User: The target is the DprA winged helix domain-containing protein from Rhizobiaceae.

Target sequence: MSRFEDIEAATLERLRALKAKPEVTINLIDMGMPLNAAGYSQEDILTVLLALEQEKIIALAPGNRLLILKDLPQ

Starting minibinder: MLREIYEDAKNNSEAVERALKLMDENPAAYPEETKRRFEEAARAYREFLRGLEAALAAGGGMSPEDARRLFELEDFLAEFRKEYFGLDINQ

Structure prediction before any mutation:
Amino acid sequence: MSRFEDIEAATLERLRALKAKPEVTINLIDMGMPLNAAGYSQEDILTVLLALEQEKIIALAPGNRLLILKDLPQ
Amino acid sequence: MLREIYEDAKNNSEAVERALKLMDENPAAYPEETKRRFEEAARAYREFLRGLEAALAAGGGMSPEDARRLFELEDFLAEFRKEYFGLDINQ
Repeated sequence: MSRFEDIEAATLERLRALKAKPEVTINLIDMGMPLNAAGYSQEDILTVLLALEQEKIIALAPGNRLLILKDLPQ
Repeated sequence: MLREIYEDAKNNSEAVERALKLMDENPAAYPEETKRRFEEAARAYREFLRGLEAALAAGGGMSPEDARRLFELEDFLAEFRKEYFGLDINQ
């Protein structure tokens, strides 16, 4: 599994743990701090979030949050 | 306007408090500087929220000194948010 795929899988797992569903907002600190502990940098995480936003799975939102637009891929 | 600012600050304050709990539970996973920065942010959010609550209770009115303090706290908190995600979502 590529490094990007590792980071993506960890990010999606964290979003699932935060009960991600369409129309839910998630604070970026809640999402990112456990990923930092697992060794993923802020840049690693942002790269994944931008990819998910391009795929219309999430939208980055004001107030240090993201909005879930679609059910997360498996 | 003040209510939206209050609700955003409350959301971030609660997230900072949850992050501090995580760092207490696994201190080896986080630099000590990160914990100190989050502790500073937590104190700043609490003071900011108290000031916003007082302003909301007063119908939006506040002294120039209180307004200056709230501005200083928001500048500090905005810098904190940039340090931890590098996103400037508030244009």

Advisor: Every structure and effect on binding described here comes from computation, not experiment.

User: What does Y30F/F85E/I89P do to the starting binder?

Advisor: Predicted affinity is much lower, and the candidate cannot be placed reliably on the target. In the baseline, binder F85 sits against target L28, M31 and Q42, and binder I89 against target L60. A charge in that largely nonpolar setting is plausibly costly, though the proline may contribute too.

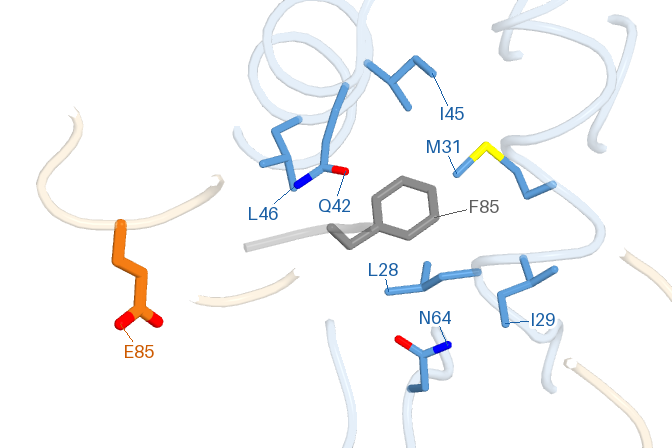
F85E, overlaid on the baseline pose near target L28, M31 and Q42, with the old side chain gray, the new one orange and target residues blue. Dashes in these pictures mark polar contacts in a single prediction; some don't hold up in repeat predictions, and the text doesn't count them.

User: What about D8N/N11S/N12D/L22E, all in helix 1?

Advisor: This gives much lower predicted affinity. D8N removes the salt bridge to target R65, although binder S11 and D12 still hydrogen-bond to target N27. L22E trades contact with target P34 for M33 and a salt bridge to target R14. The new contacts apparently fail to make up for the old ones.

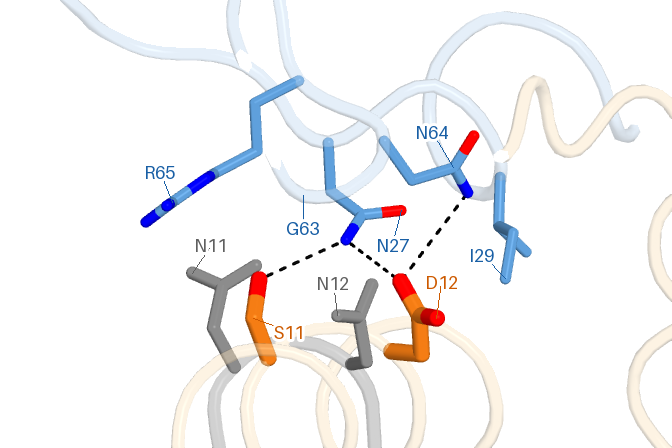
N12D and N11S beside target N27, N64 and R65.

User: And changing the phenylalanines with F38L/F80Y/F85W?

Advisor: Predicted affinity is lower. Binder positions 38, in helix 2, and 80, in helix 3, both lose their packing against target I29. The bulky W85 leaves target L28 and M31 for I29, G32 and M33, which suggests it fits the original site poorly.

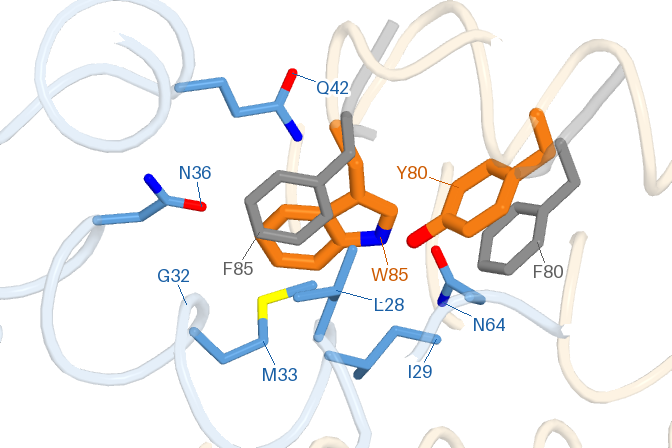
F85W and F80Y near target I29, G32, M33 and Q42.

User: How does D8Q/N12H/F80M fare?

Advisor: Its predicted affinity is far lower, with no dependable bound model. Glutamine lacks the charge that binder D8 pairs with target R65, and histidine may not reproduce the hydrogen bonds from binder N12 to target N27 and the G63 backbone.

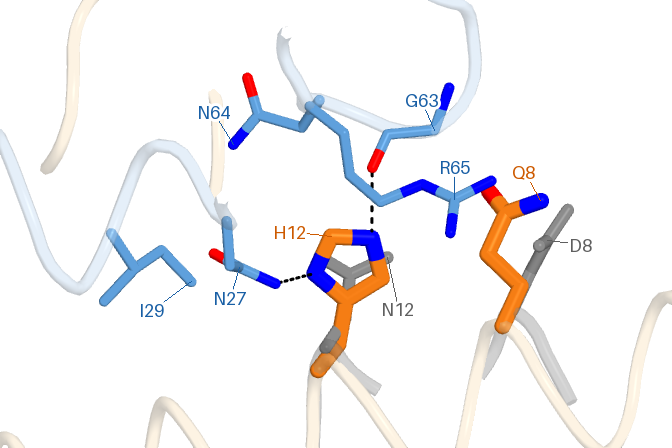
N12H and D8Q with target N27, G63 and R65.

User: What happens with A15R/V16I/E83S/N90Y?

Advisor: The candidate has lower predicted affinity. Binder R15 gains a salt bridge to target D30, and binder Y90 reaches target P62. However, binder D8 loses its salt bridge, and N11 its hydrogen bonds to target N27 and R65. A long side chain at 15 may unsettle these neighbors.

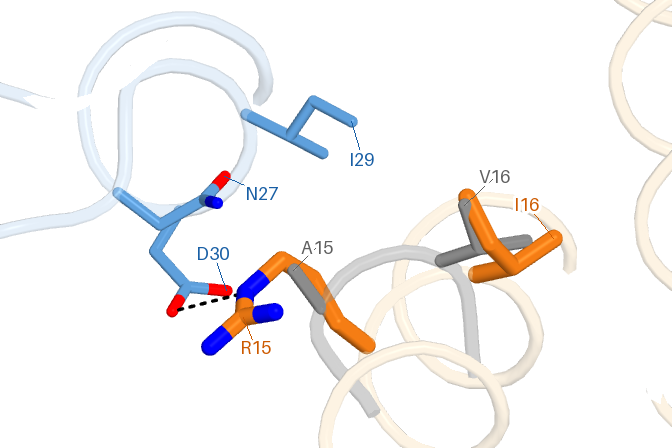
A15R and V16I beside target N27, I29 and D30.

User: And V16W/T34M/F85H?

Advisor: Predicted affinity is much lower, and the binding position is uncertain. Binder V16 only grazes target I29, and T34 has no consistent contact. F85H puts a more polar ring where target L28 and M31 meet the binder, a possible cause alongside the bulk of W16.

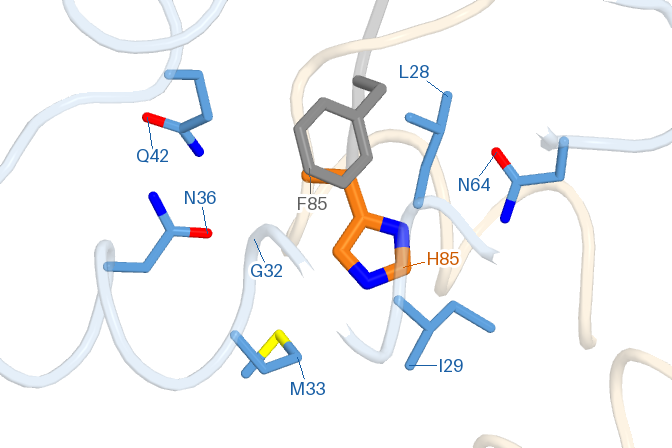
F85H near target L28, G32 and Q42.

User: What comes of E4Q/Y30F/E47I/F80M?

Advisor: Predicted affinity is higher, so all four substitutions enter the baseline. In the loop after helix 1, Y30F gives up a hydrogen bond to the target M33 backbone, but its ring now touches target N36 as well as M33 and A37. Binder Q4 only brushes target R65, while I47 and M80 make no lasting contact. Elsewhere, binder N12 and L77 gain contacts with target N64, and binder N11 loses target R65. Better seating may explain the gain, but no single substitution can be credited.

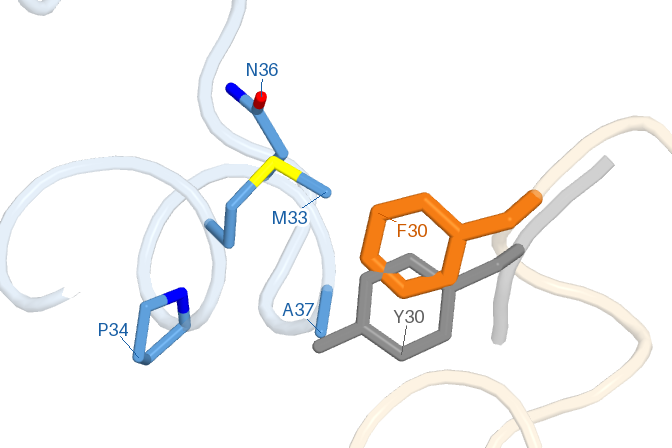
Y30F against target M33, P34, N36 and A37.

User: What does K82H/Y84H/F85M do in helix 3?

Advisor: It yields higher predicted affinity and becomes the baseline. Binder H84 keeps the contact with target M33 and hydrogen-bonds to target N36 through both side chain and backbone. Binder M85 touches the same residues as the phenylalanine it replaces, target L28, M31, G32 and I45, while position 82 stays peripheral. The hydrogen bonds and methionine's flexibility may both help.

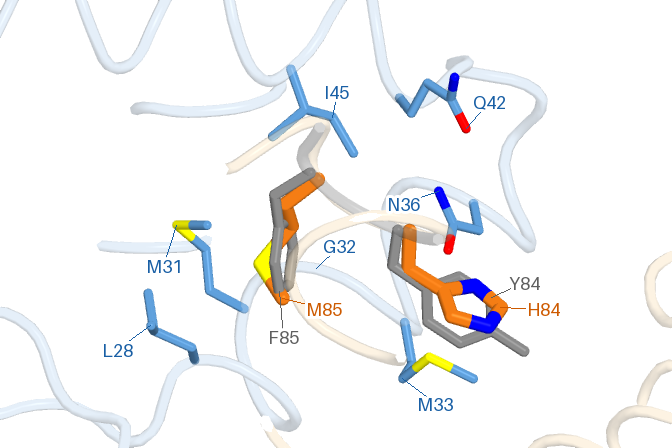
F85M and Y84H among target L28, M31, N36 and I45.

User: How about R18H/F30W/F38M?

Advisor: Predicted affinity is far lower. R18H reduces the salt bridge with target D30 to a hydrogen bond and packing. F30W loses target N36 despite its larger ring, and F38M loses target I29. Both charge pairing and shape seem to suffer.

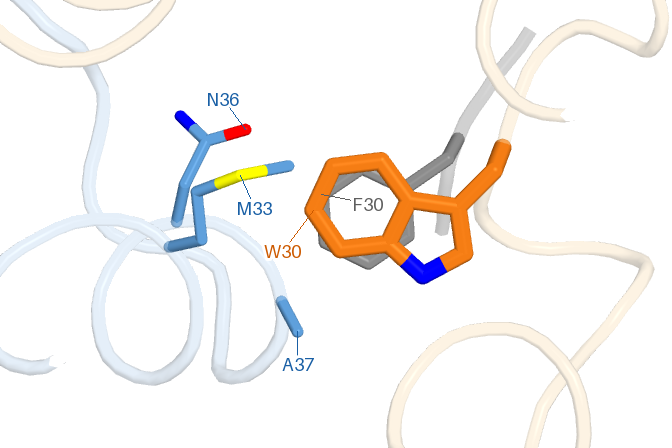
F30W beside target M33, N36 and A37.

User: And D8N/R18K/F30L/G86A?

Advisor: The result is much lower predicted affinity, without a trustworthy pose. D8N removes the charge facing target R65, and F30L takes away the ring lying on target M33, N36 and A37. Lysine at binder position 18 could in principle still pair with target D30, but the individual effects are unresolved.

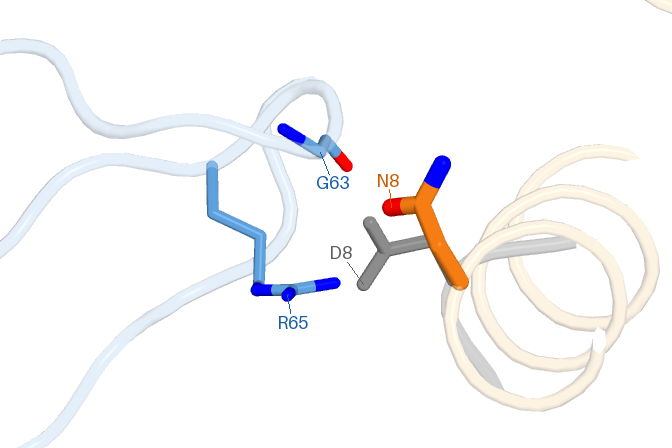
D8N, overlaid on the baseline pose near target G63 and R65.

User: What is the effect of D8I/N11E/F30Y/H84Y?

Advisor: Predicted affinity is much lower. The salt bridge to target R65 moves from binder position 8 to 11. F30Y regains its hydrogen bond to the target M33 backbone but loses N36, and H84Y loses the side-chain hydrogen bond to target N36. Relocating the acid apparently does not compensate in this combination.

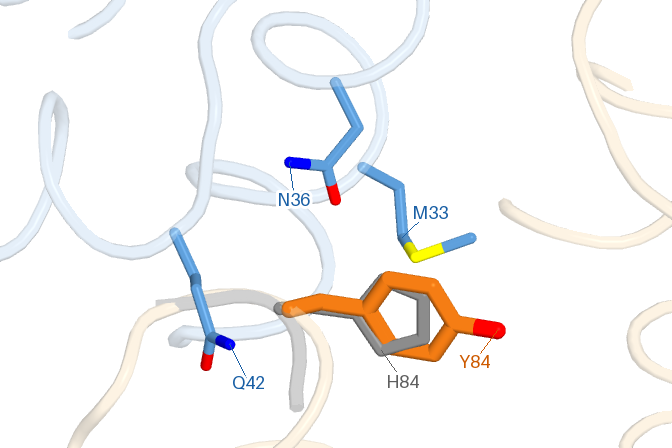
H84Y near target M33, N36 and Q42.

User: What about A15E/M85Q/L87F?

Advisor: Here predicted affinity is far lower, and no reliable complex emerges. A15E brings a larger, acidic group to the spot against target N27 and I29, while M85Q offers a polar amide to a hydrophobic patch. Either could hurt, as could enlarging binder L87, which rests on target L60.

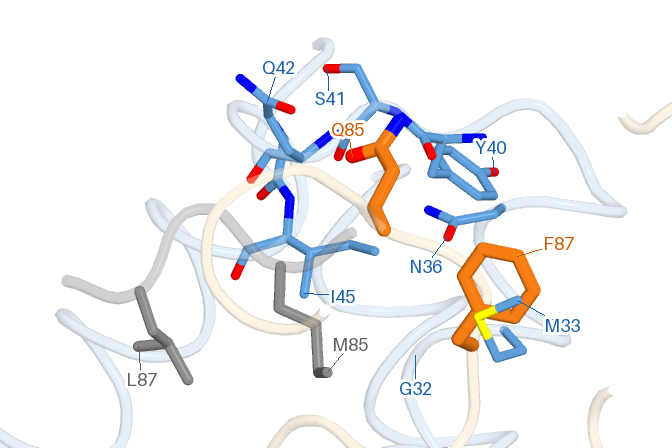
M85Q and L87F, overlaid on the baseline pose near target G32, Q42 and I45.

User: How does L22E/F30Y/H84Y/M85F compare?

Advisor: It has much lower predicted affinity, and the binder shifts on the target. Binder E22 pairs with target R14 but gives up target P34 and A37. Binder Y84 makes only glancing contact, and F85 leaves the patch around target L28 for I29. With the whole pose moving, these losses need not be local effects.

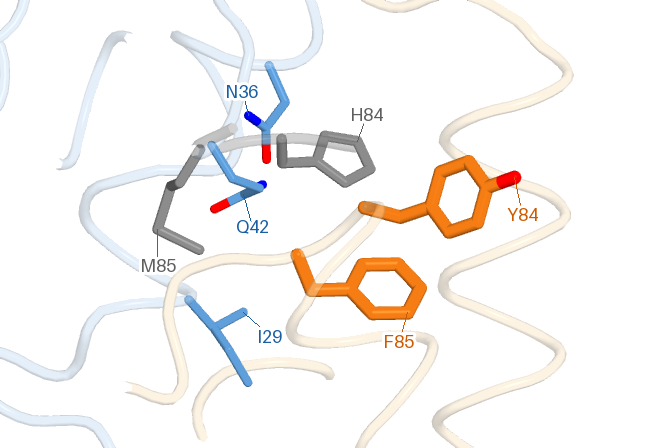
M85F and H84Y near target I29, N36 and Q42, with the baseline binder overlaid on the new pose.

User: And A19F/L22D/M85H?

Advisor: Predicted affinity is far lower, with the placement unresolved. A short, charged aspartate is unlikely to cover target M33, P34 and A37 as binder L22 does. M85H adds polarity at another nonpolar contact, and A19F may crowd target I29 and M33.

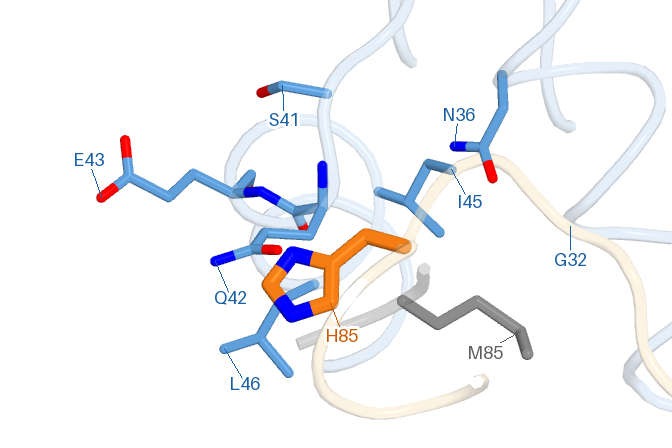
M85H, overlaid on the baseline pose near target G32, Q42 and I45.

User: What does F38W/R50P/H84Y/M85L give?

Advisor: Lower predicted affinity. Binder W38 and L85 keep the same target partners as before, so the contacts explain little beyond the side-chain hydrogen bond to target N36 lost with H84Y. Binder P50 makes no steady target contact, but proline could destabilize helix 2.

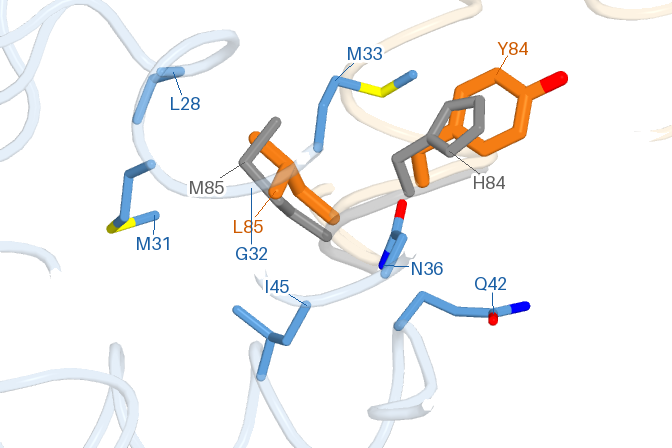
M85L and H84Y among target L28, M31, N36 and I45.

User: How about A15L/A19M/L22E/A29G?

Advisor: Predicted affinity is much lower, and the bound arrangement is uncertain. Larger residues at binder positions 15 and 19 may keep helix 1 from approaching target I29. L22E charges a hydrophobic contact, and A29G removes the methyl group touching target A37.

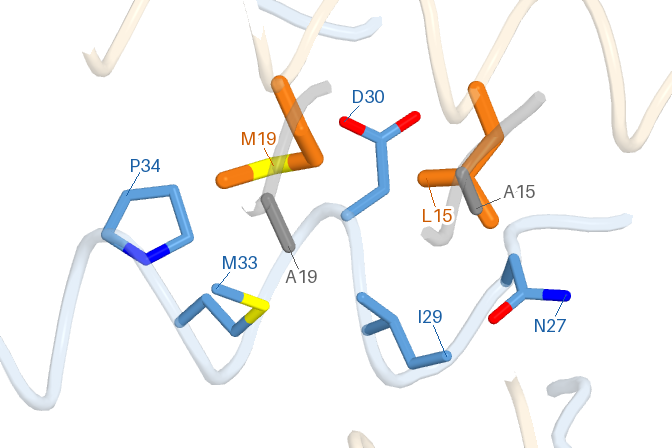
A15L and A19M near target N27, I29 and M33.

User: What happens with N12D/H82K/H84Y/M85F?

Advisor: This candidate's predicted affinity is far lower. Binder D12 keeps target N27 and gains a salt bridge to R65, but loses the hydrogen bonds to target N64 and the G63 backbone. The other substitutions undo the helix 3 gain, including the hydrogen bonds to target N36. Unlike asparagine, a charged aspartate side chain cannot donate a hydrogen bond, which may add to the loss.

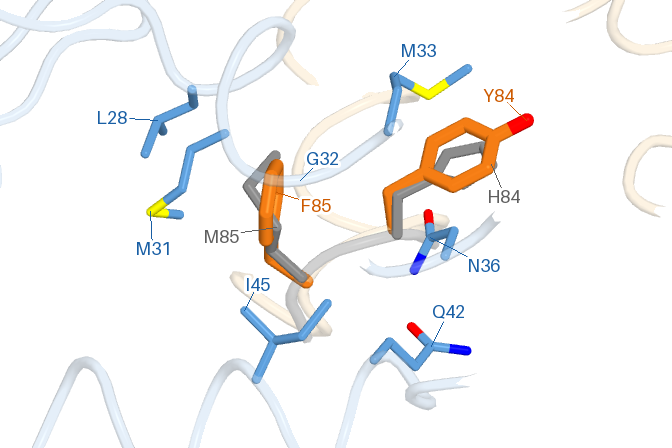
M85F and H84Y beside target L28, M31, M33 and N36.

User: And A15M/V16W/H84L/Q91R?

Advisor: Predicted affinity is much lower, with no credible pose to inspect. Leucine cannot make the side-chain hydrogen bond from binder H84 to target N36, and the added bulk at binder positions 15 and 16 may crowd target I29.

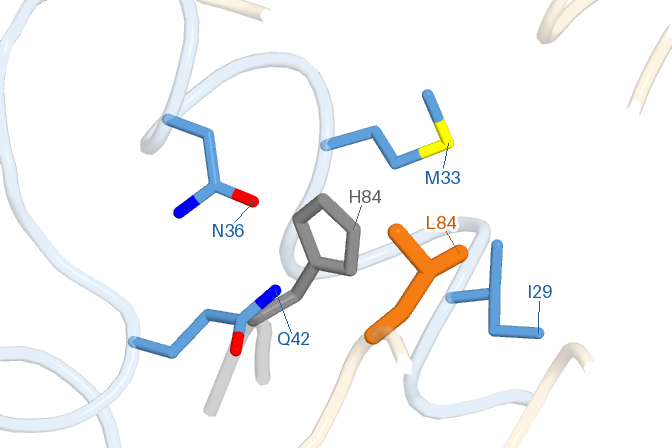
H84L near target M33, N36 and Q42.

User: What does N11S/N12H/L77A/L87I do?

Advisor: It leaves predicted affinity far lower. Binder positions 11 and 12 lose their hydrogen bonds, D8 loses its salt bridge, and L77A drops the contact with target N64. Binder I87 exchanges target L60 for L28, L46 and L49, but that packing apparently cannot replace the polar network.

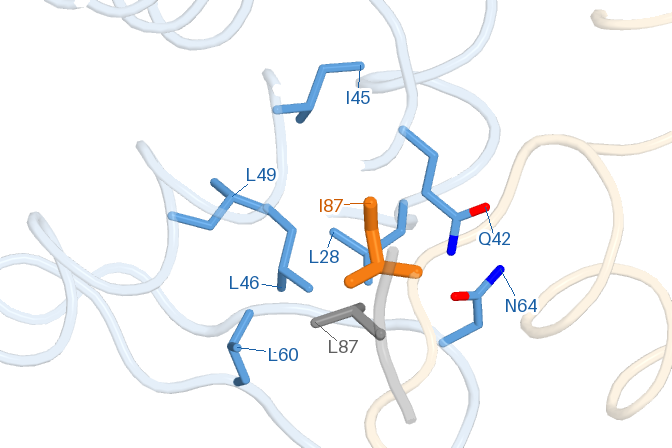
L87I among target L28, L46, L49 and L60.

User: Which design is best overall?

Advisor: The baseline carrying E4Q/Y30F/E47I/F80M/K82H/Y84H/F85M. Its predicted affinity is much higher than the starting binder's, and its interface is modelled with confidence.

Final sequence: MLRQIYEDAKNNSEAVERALKLMDENPAAFPEETKRRFEEAARAYRIFLRGLEAALAAGGGMSPEDARRLFELEDFLAEMRHEHMGLDINQ

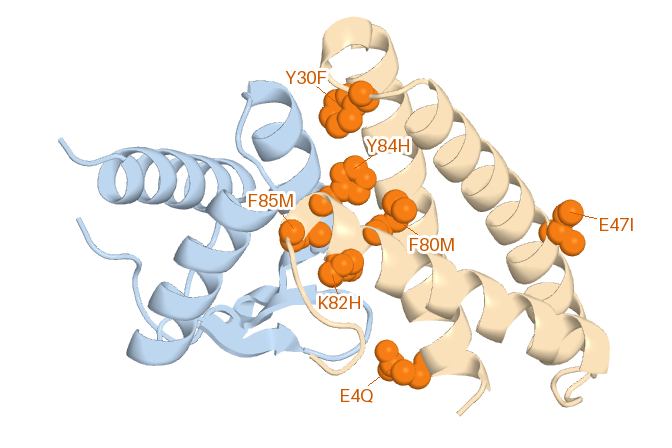
The final complex, with the target pale blue, the binder pale orange and side chains that differ from the start as orange spheres.

User: What does this target want from a binder?

Advisor: Because substitutions come in groups, the preference at each position is an inference. On binder helix 1, the predictions favor a polar network: acidic D8 for target R65, amides at 11 and 12 for target N27, with N12 also reaching target G63 and N64, and R18 for target D30. A small alanine suits binder position 15.

They also favor hydrophobic cover over target I29, M33, P34 and A37, supplied by binder L22, F30 and F38. On helix 3, they favor a histidine at 84 that hydrogen-bonds to target N36, and a nonpolar side chain at 85, methionine in the best design, against target L28, M31, G32 and I45. Binder L77, R81 and L87 extend the interface to target N64 and L60.

The changes to avoid are those that recur in candidates with lower predicted affinity: replacing binder D8 or N12, enlarging 15, making 22 acidic, or making 85 polar or charged. A new salt bridge elsewhere does not rescue any candidate that gives up these features.